Biochemist: The target is a LAGLIDADG homing endonuclease domain-containing protein from Mycobacteriaceae: MKEATEDFVRGLIHSDGCRVVANDRGVKSIRYHFTNHSEDILNLFTAALDWLGIPWTRSTKYVVSIYRKAATARLDEFIGPKV

The starting binder is a nanobody: QVQLVESGGGSVQAGGSLRLSCAASGNVRSILMVGWFRQAPGKEREGVAALLISIGNTYYADSVKGRFTVSLDNAKNTVYLQMNSLKPEDTALYYCAAIEWLKGSTYQRNGRFKYWGQGTQVTVSA

The predicted pose of the binder on its target:
Amino acid sequence: MKEATEDFVRGLIHSDGCRVVANDRGVKSIRYHFTNHSEDILNLFTAALDWLGIPWTRSTKYVVSIYRKAATARLDEFIGPKV
Amino acid sequence: QVQLVESGGGSVQAGGSLRLSCAASGNVRSILMVGWFRQAPGKEREGVAALLISIGNTYYADSVKGRFTVSLDNAKNTVYLQMNSLKPEDTALYYCAAIEWLKGSTYQRNGRFKYWGQGTQVTVSA
Repeated sequence: MKEATEDFVRGLIHSDGCRVVANDRGVKSIRYHFTNHSEDILNLFTAALDWLGIPWTRSTKYVVSIYRKAATARLDEFIGPKV
Repeated sequence: QVQLVESGGGSVQAGGSLRLSCAASGNVRSILMVGWFRQAPGKEREGVAALLISIGNTYYADSVKGRFTVSLDNAKNTVYLQMNSLKPEDTALYYCAAIEWLKGSTYQRNGRFKYWGQGTQVTVSA
């Protein structure tokens, strides 16, 4: 996948996103959430995910979430800690 | 509804150039991103280049970086893929595809382009 697209996604997640550990009936899982009040920014974010082949969900009006195991693992490959 | 039609494919020798066109019709104002994909026989389809229409950001696969350029002609509702320094491994059926702007908080996406053209063949001989 293209490094510039990963850089774009990383920047957005570092600015307005978070990585959380969820507990589903004793099973730990990783989730990413990206929150923005701009529909345009949400669309740009999800288009970049679509290009990378990373599935997502609009969990609320302002939140895009990534919760599938393969998808969060893919994000973990390039997101890294905030600098 | 959006319809996409590719054109400009053909045969060229290695080192040559081609420009592919992706003409969009229908509800073209709804298009957020146009992507170019290719599929060689016996291989999986791969992304080549993409353009975010509204802000002009472009994305390229590493294998084509520096050789291919994507651009837009708003007046013709057409996205171009300029392919320079072509190699035999660029031989494939090339598709354009599009993602629409999404509205509403309850929409789900699975990370796939929704609209696809029928493809145009590019053949690069040694």

How does it sit on the target?

Structural biologist: All structures and binding outcomes here are computed, not measured. Numbering is sequential along each chain, without an antibody scheme.

The nanobody lies mainly against a target helix running from E39 to W51. Binder residues M33, F37, A50, Y59 and F113 gather around the target's W51. Along that helix, binder L32 and I99 meet target A47, binder L52 and I55 cover target L44, and binder W101 rests on target D40 and N43.

Biochemist: Should L32Q/G104K/R112Y go into the affinity-maturation round?

Structural biologist: No; it is predicted to undermine binding, so the starting design remains the running best. The CDR1 leucine lying against target N43 and A47 turns polar, while two peripheral CDR3 residues also change. The variant cannot be placed reliably, and no single change can be blamed.

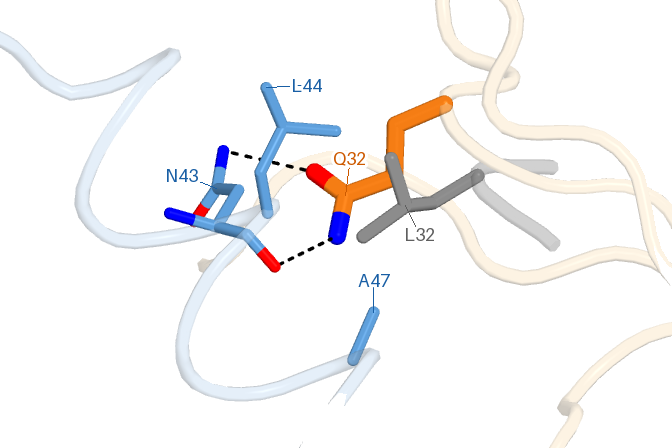
L32Q beside target N43, L44 and A47, with the old side chain gray, the new one orange and target residues blue. The close-ups each come from a single predicted structure, whose polar contacts are dashed; some don't hold up in repeat predictions, and the text doesn't count them.

Biochemist: Briefly: Y59D and binding?

Structural biologist: A large predicted improvement. In CDR2, tyrosine simply leans on target T5 and W51. Aspartate hydrogen-bonds to both, and to the backbone of target A4 and T5, while fitting against K2. This is the start of a target helix, where exposed backbone NH groups welcome a carboxylate, which probably explains the gain. Y59D is carried forward.

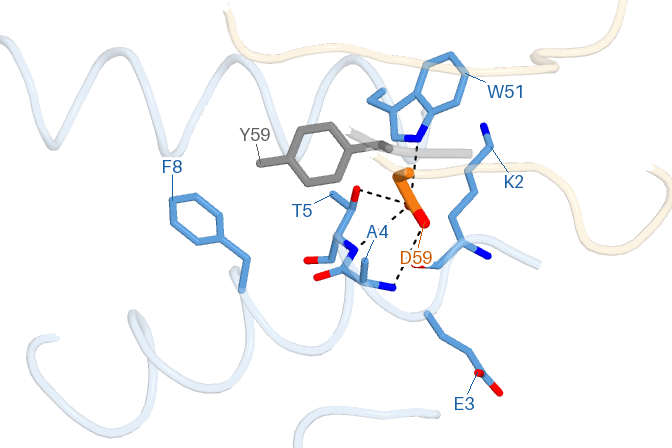
Y59D with target K2, A4, T5 and W51.

Biochemist: Does A50G/D59E/G111S make this a better binder?

Structural biologist: No, it is modelled as a far worse one, with no dependable pose. Glutamate keeps the charge but may be too long for aspartate's hydrogen bonds. A50G also removes a methyl group from beside target W51, and G111S restricts a flexible CDR3 position, so the causes are entangled.

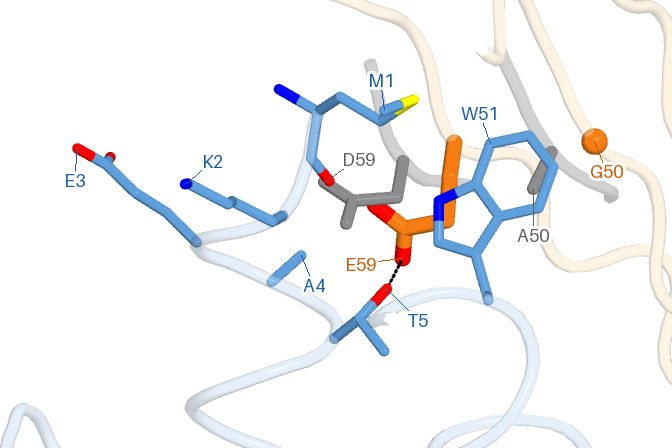
D59E and A50G near target A4, T5 and W51.

Biochemist: What is the expected affinity change for S105Q?

Structural biologist: None to speak of, so it is not kept. This CDR3 serine has no consistent contact with the target, and the longer glutamine only grazes target R58.

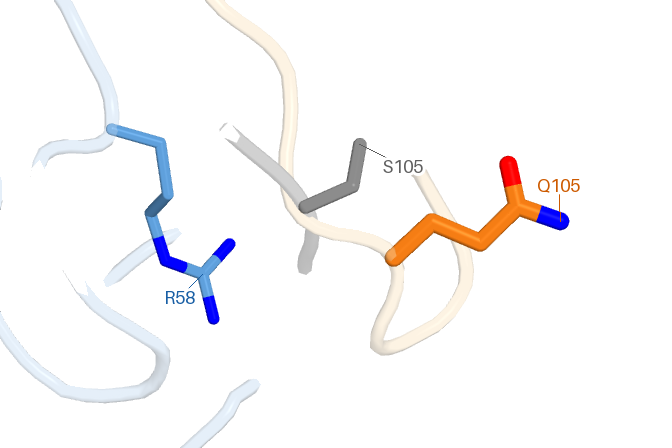
S105Q beside target R58.

Biochemist: Would you label N57Q a gain, a loss or neutral?

Structural biologist: A predicted gain. The CDR2 asparagine hardly reaches target F8, whereas glutamine settles against it. The extra methylene seems to supply reach while preserving the amide. N57Q joins Y59D in the running best.

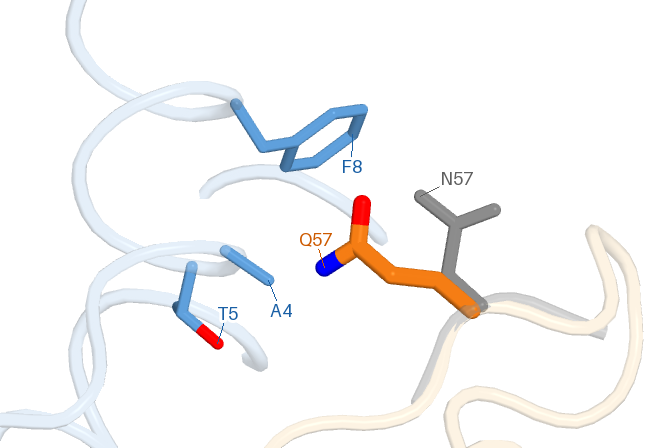
N57Q with target A4, T5 and F8.

Biochemist: Should Q57T/L102R/Q108K go forward?

Structural biologist: No; it is expected to weaken binding. The short threonine gives up target F8, and lysine only skims target W56, where binder Q108 sits snugly. Arginine keeps binder position 102's backbone hydrogen bond to target N43. A new bond from binder G104 to target E39 apparently cannot offset the lost packing.

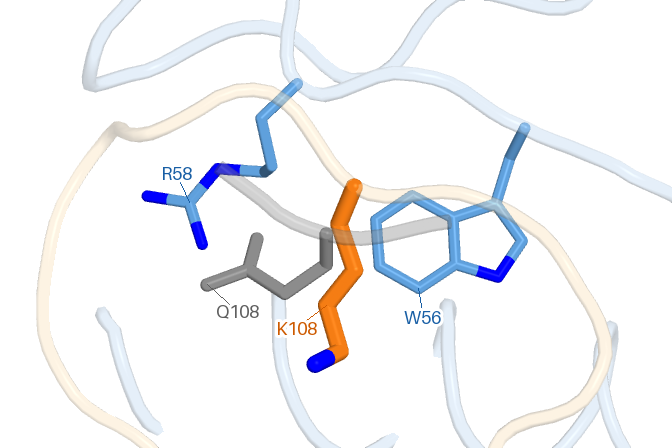
Q108K near target W56 and R58.

Biochemist: Briefly, what does R109A do to binding?

Structural biologist: Essentially nothing, by prediction. Alanine removes a CDR3 positive charge from near target R68 and rests on target W56. Binder G104 and S105 gain backbone hydrogen bonds to target E39 and R58 respectively, though S105 leaves target K61. The contacts look more favorable than the outcome, and the running best stands.

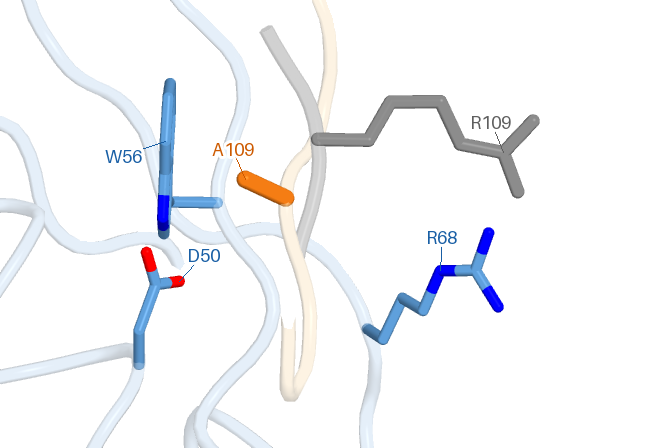
R109A with target D50, W56 and R68.

Biochemist: Does L102F make it a better binder?

Structural biologist: No, it is computed to be about the same. The ring adds packing against target N43 and R58, while binder S105 loses target K61. The hydrogen bond to N43 comes from the binder's backbone and survives, which may explain the tolerance. Leucine stays.

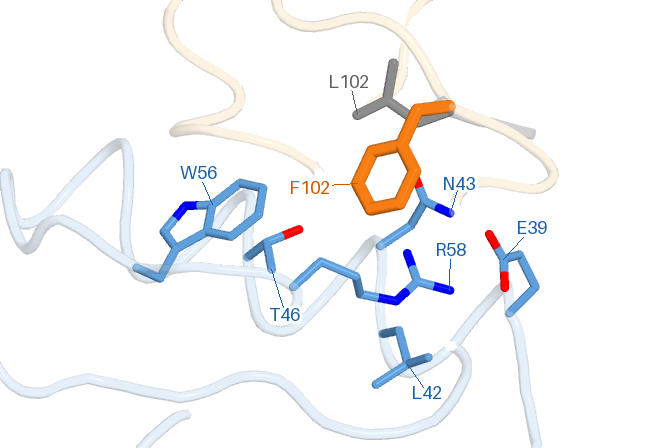
L102F among target E39, N43, W56 and R58.

Biochemist: What affinity change is expected for N110R?

Structural biologist: Hardly any. The CDR3 asparagine only brushes target D50 and W56, and arginine only brushes W56, forming no salt bridge with D50. The change is left out.

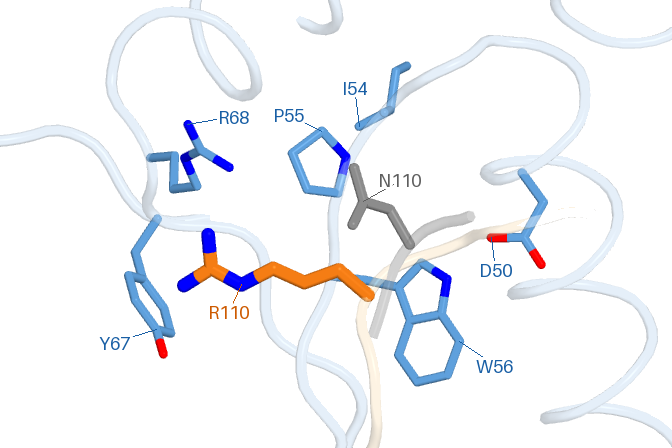
N110R near target D50, P55 and W56.

Biochemist: Gain, loss or neutral for F113Y?

Structural biologist: A modelled loss. This CDR3 phenylalanine presses against target W51, but tyrosine makes only glancing contact with W51 and neighboring D50. The added hydroxyl may be hard to accommodate in that nonpolar cluster. A new main-chain hydrogen bond between binder N110 and target W56 does not rescue the variant.

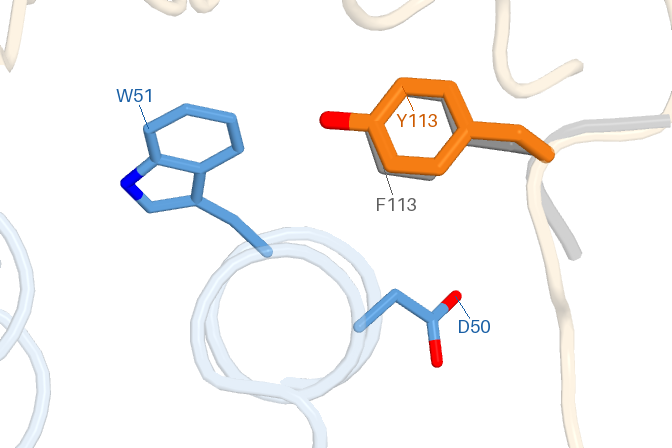
F113Y beside target D50 and W51.

Biochemist: Does T58S/T106S/R109A belong in the affinity-maturation round?

Structural biologist: Yes; it is predicted to boost binding, and all three changes enter the running best. Their own contacts are slight: binder position 58 still grazes target A4, position 106 loses a faint touch on target R58, and A109 skims target W56 and T57, with the like charge near target R68 gone.

Elsewhere, binder Y107 settles onto target N43 and T46, and binder Q57 onto target A4, while binder S105 and Q108 lose packing on target K61 and W56. The benefit may come from the loops reseating. R109A alone is neutral, and this step cannot credit any one change.

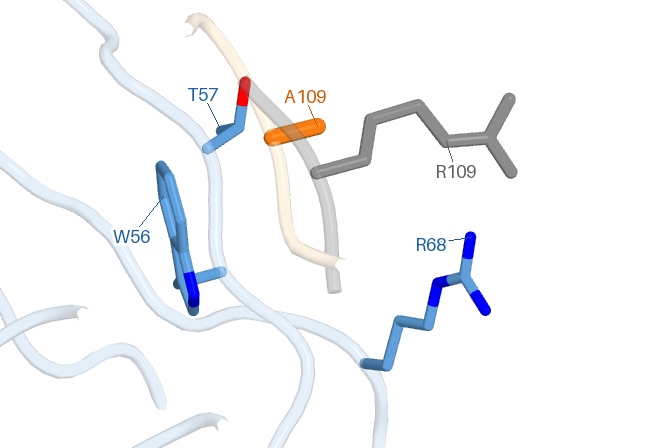
R109A with target W56, T57 and R68.

Biochemist: Briefly: D59Y/Y107I/N110G and binding?

Structural biologist: Predicted to impair it severely. Tyrosine at 59 keeps contact with target W51 but forfeits aspartate's hydrogen bonds. Binder Y107 spans target N43, T46, W56 and R58, hydrogen-bonding to the last, whereas isoleucine scarcely reaches the target. Glycine at 110 trades packing on target P55 for a backbone bond to W56. Binder L52 and I55 also slip off target F8, so the damage appears widespread.

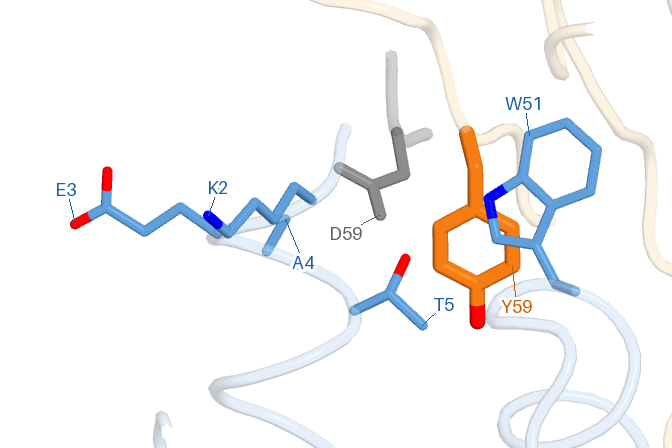
D59Y near target K2, A4, T5 and W51.

Biochemist: Does R112K make this a better binder?

Structural biologist: No, a worse one in the predictions. In the running best, this CDR3 arginine hydrogen-bonds to target N43 and T46, lies against D50 and W56, and bonds to D50 through its backbone. Lysine retains only a light touch on D50, and binder Y107 lifts off N43 and T46. Charge alone seems insufficient without the flat guanidinium group and its several donors.

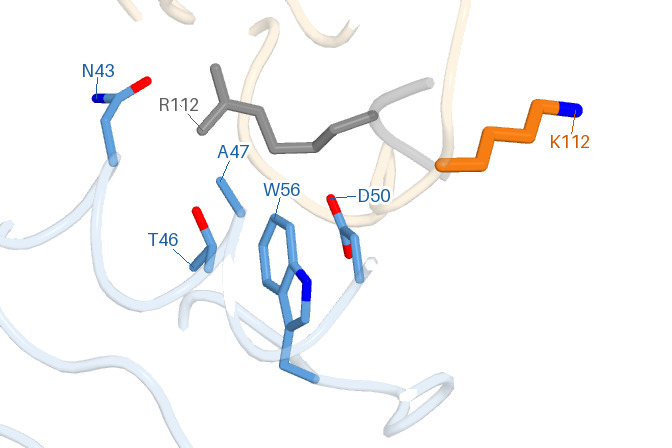
R112K with target N43, T46, D50 and W56.

Biochemist: What is the expected affinity change for D59Y/Y107E/R112K?

Structural biologist: A large decrease. No trustworthy pose emerges, so the new contacts are unknown. The step replaces the aspartate at the target's helix start and both Y107 and R112 over target N43 and T46, plausibly weakening two anchoring regions at once.

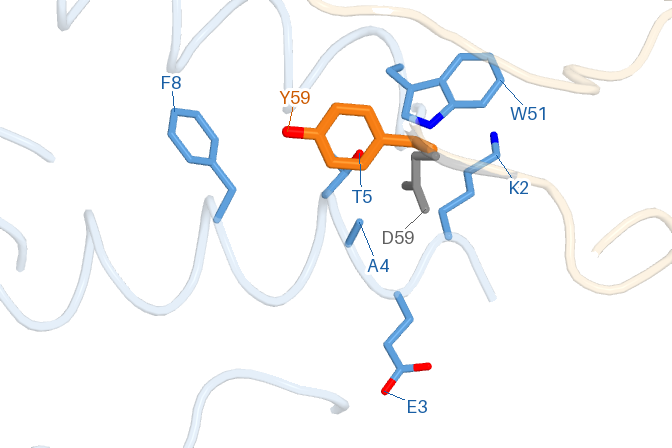
D59Y, with the variant laid onto the earlier design's pose, near target A4, T5 and W51.

Biochemist: How would you label W101R: gain, loss or neutral?

Structural biologist: A computed loss. The CDR3 tryptophan covers target D40, N43 and L44. Arginine only grazes D40 and N43, despite D40's opposite charge, and binder Y107 and R112 lose some packing too. A broad ring seems to suit this surface better than a flexible cation.

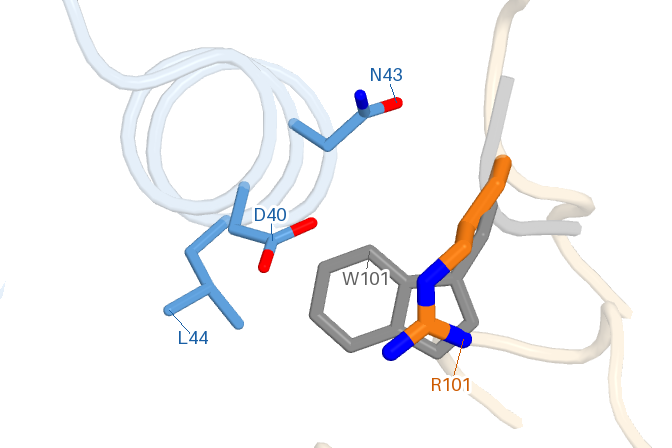
W101R beside target D40, N43 and L44.

Biochemist: Should D59L go into the maturation round?

Structural biologist: No; it is predicted to undermine binding badly. Leucine branches much like aspartate and still meets target T5 and W51, but its side chain cannot hydrogen-bond. Binder L52 and Q57 also lose their hold on target F8. This points to the carboxylate's chemistry, beyond its shape, as what matters here.

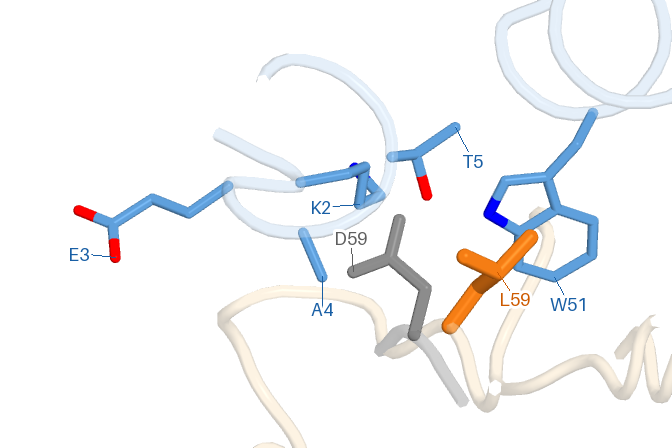
D59L with target K2, A4, T5 and W51.

Biochemist: In brief, W101S/L102P/N110E and binding?

Structural biologist: Greatly impaired, as modelled. Serine leaves just a trace of tryptophan's contact, at target N43. Proline touches N43 but, having no backbone NH, presumably cannot make leucine's hydrogen bond, which disappears. Glutamate gives up target P55, and binder Y107 again loses target N43 and T46. The individual costs cannot be separated.

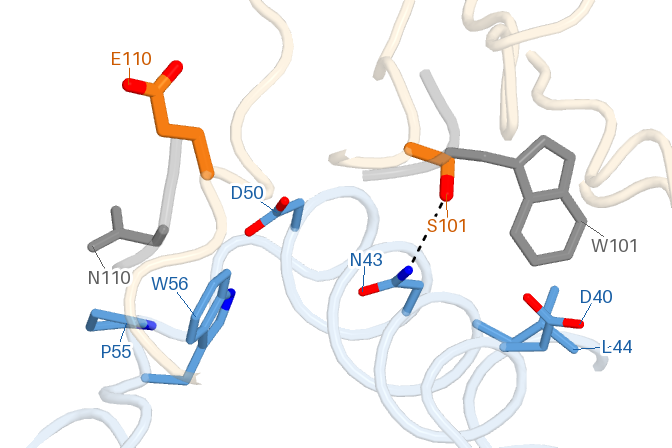
W101S and N110E with target D40, N43, L44, P55 and W56.

Biochemist: Which design comes out best overall?

Structural biologist: The one carrying N57Q/T58S/Y59D/T106S/R109A. It is predicted to bind far better than the start, with a confidently modelled interface: QVQLVESGGGSVQAGGSLRLSCAASGNVRSILMVGWFRQAPGKEREGVAALLISIGQSDYADSVKGRFTVSLDNAKNTVYLQMNSLKPEDTALYYCAAIEWLKGSSYQANGRFKYWGQGTQVTVSA

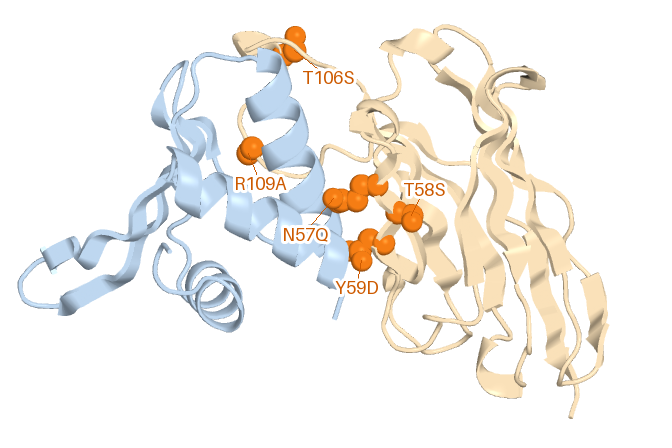
The whole final complex, with the target pale blue, the binder pale orange and side chains that differ from the start as orange spheres.

Biochemist: What does this target want from a binder?

Structural biologist: Above all, the predictions favor aspartate at binder position 59, hydrogen-bonding to the start of the target's first helix and to its W51. Nearby, they favor glutamine at 57, long enough to reach target F8. Nonpolar binder residues M33, F37, A50 and F113 surround target W51, though only F113 is probed alone.

In CDR3, they favor a broad tryptophan at 101, arginine at 112 for target N43 and T46, and, judging only from combined changes, tyrosine at 107 and a free backbone NH at 102. Binder positions 105, 109 and 110 tolerate the single changes tried, as does 102 with phenylalanine.

They disfavor tyrosine or leucine at 59, arginine at 101, and even the conservative-looking R112K and F113Y. Glutamate at 59 and proline at 102 are suspect too, although neither is tried alone.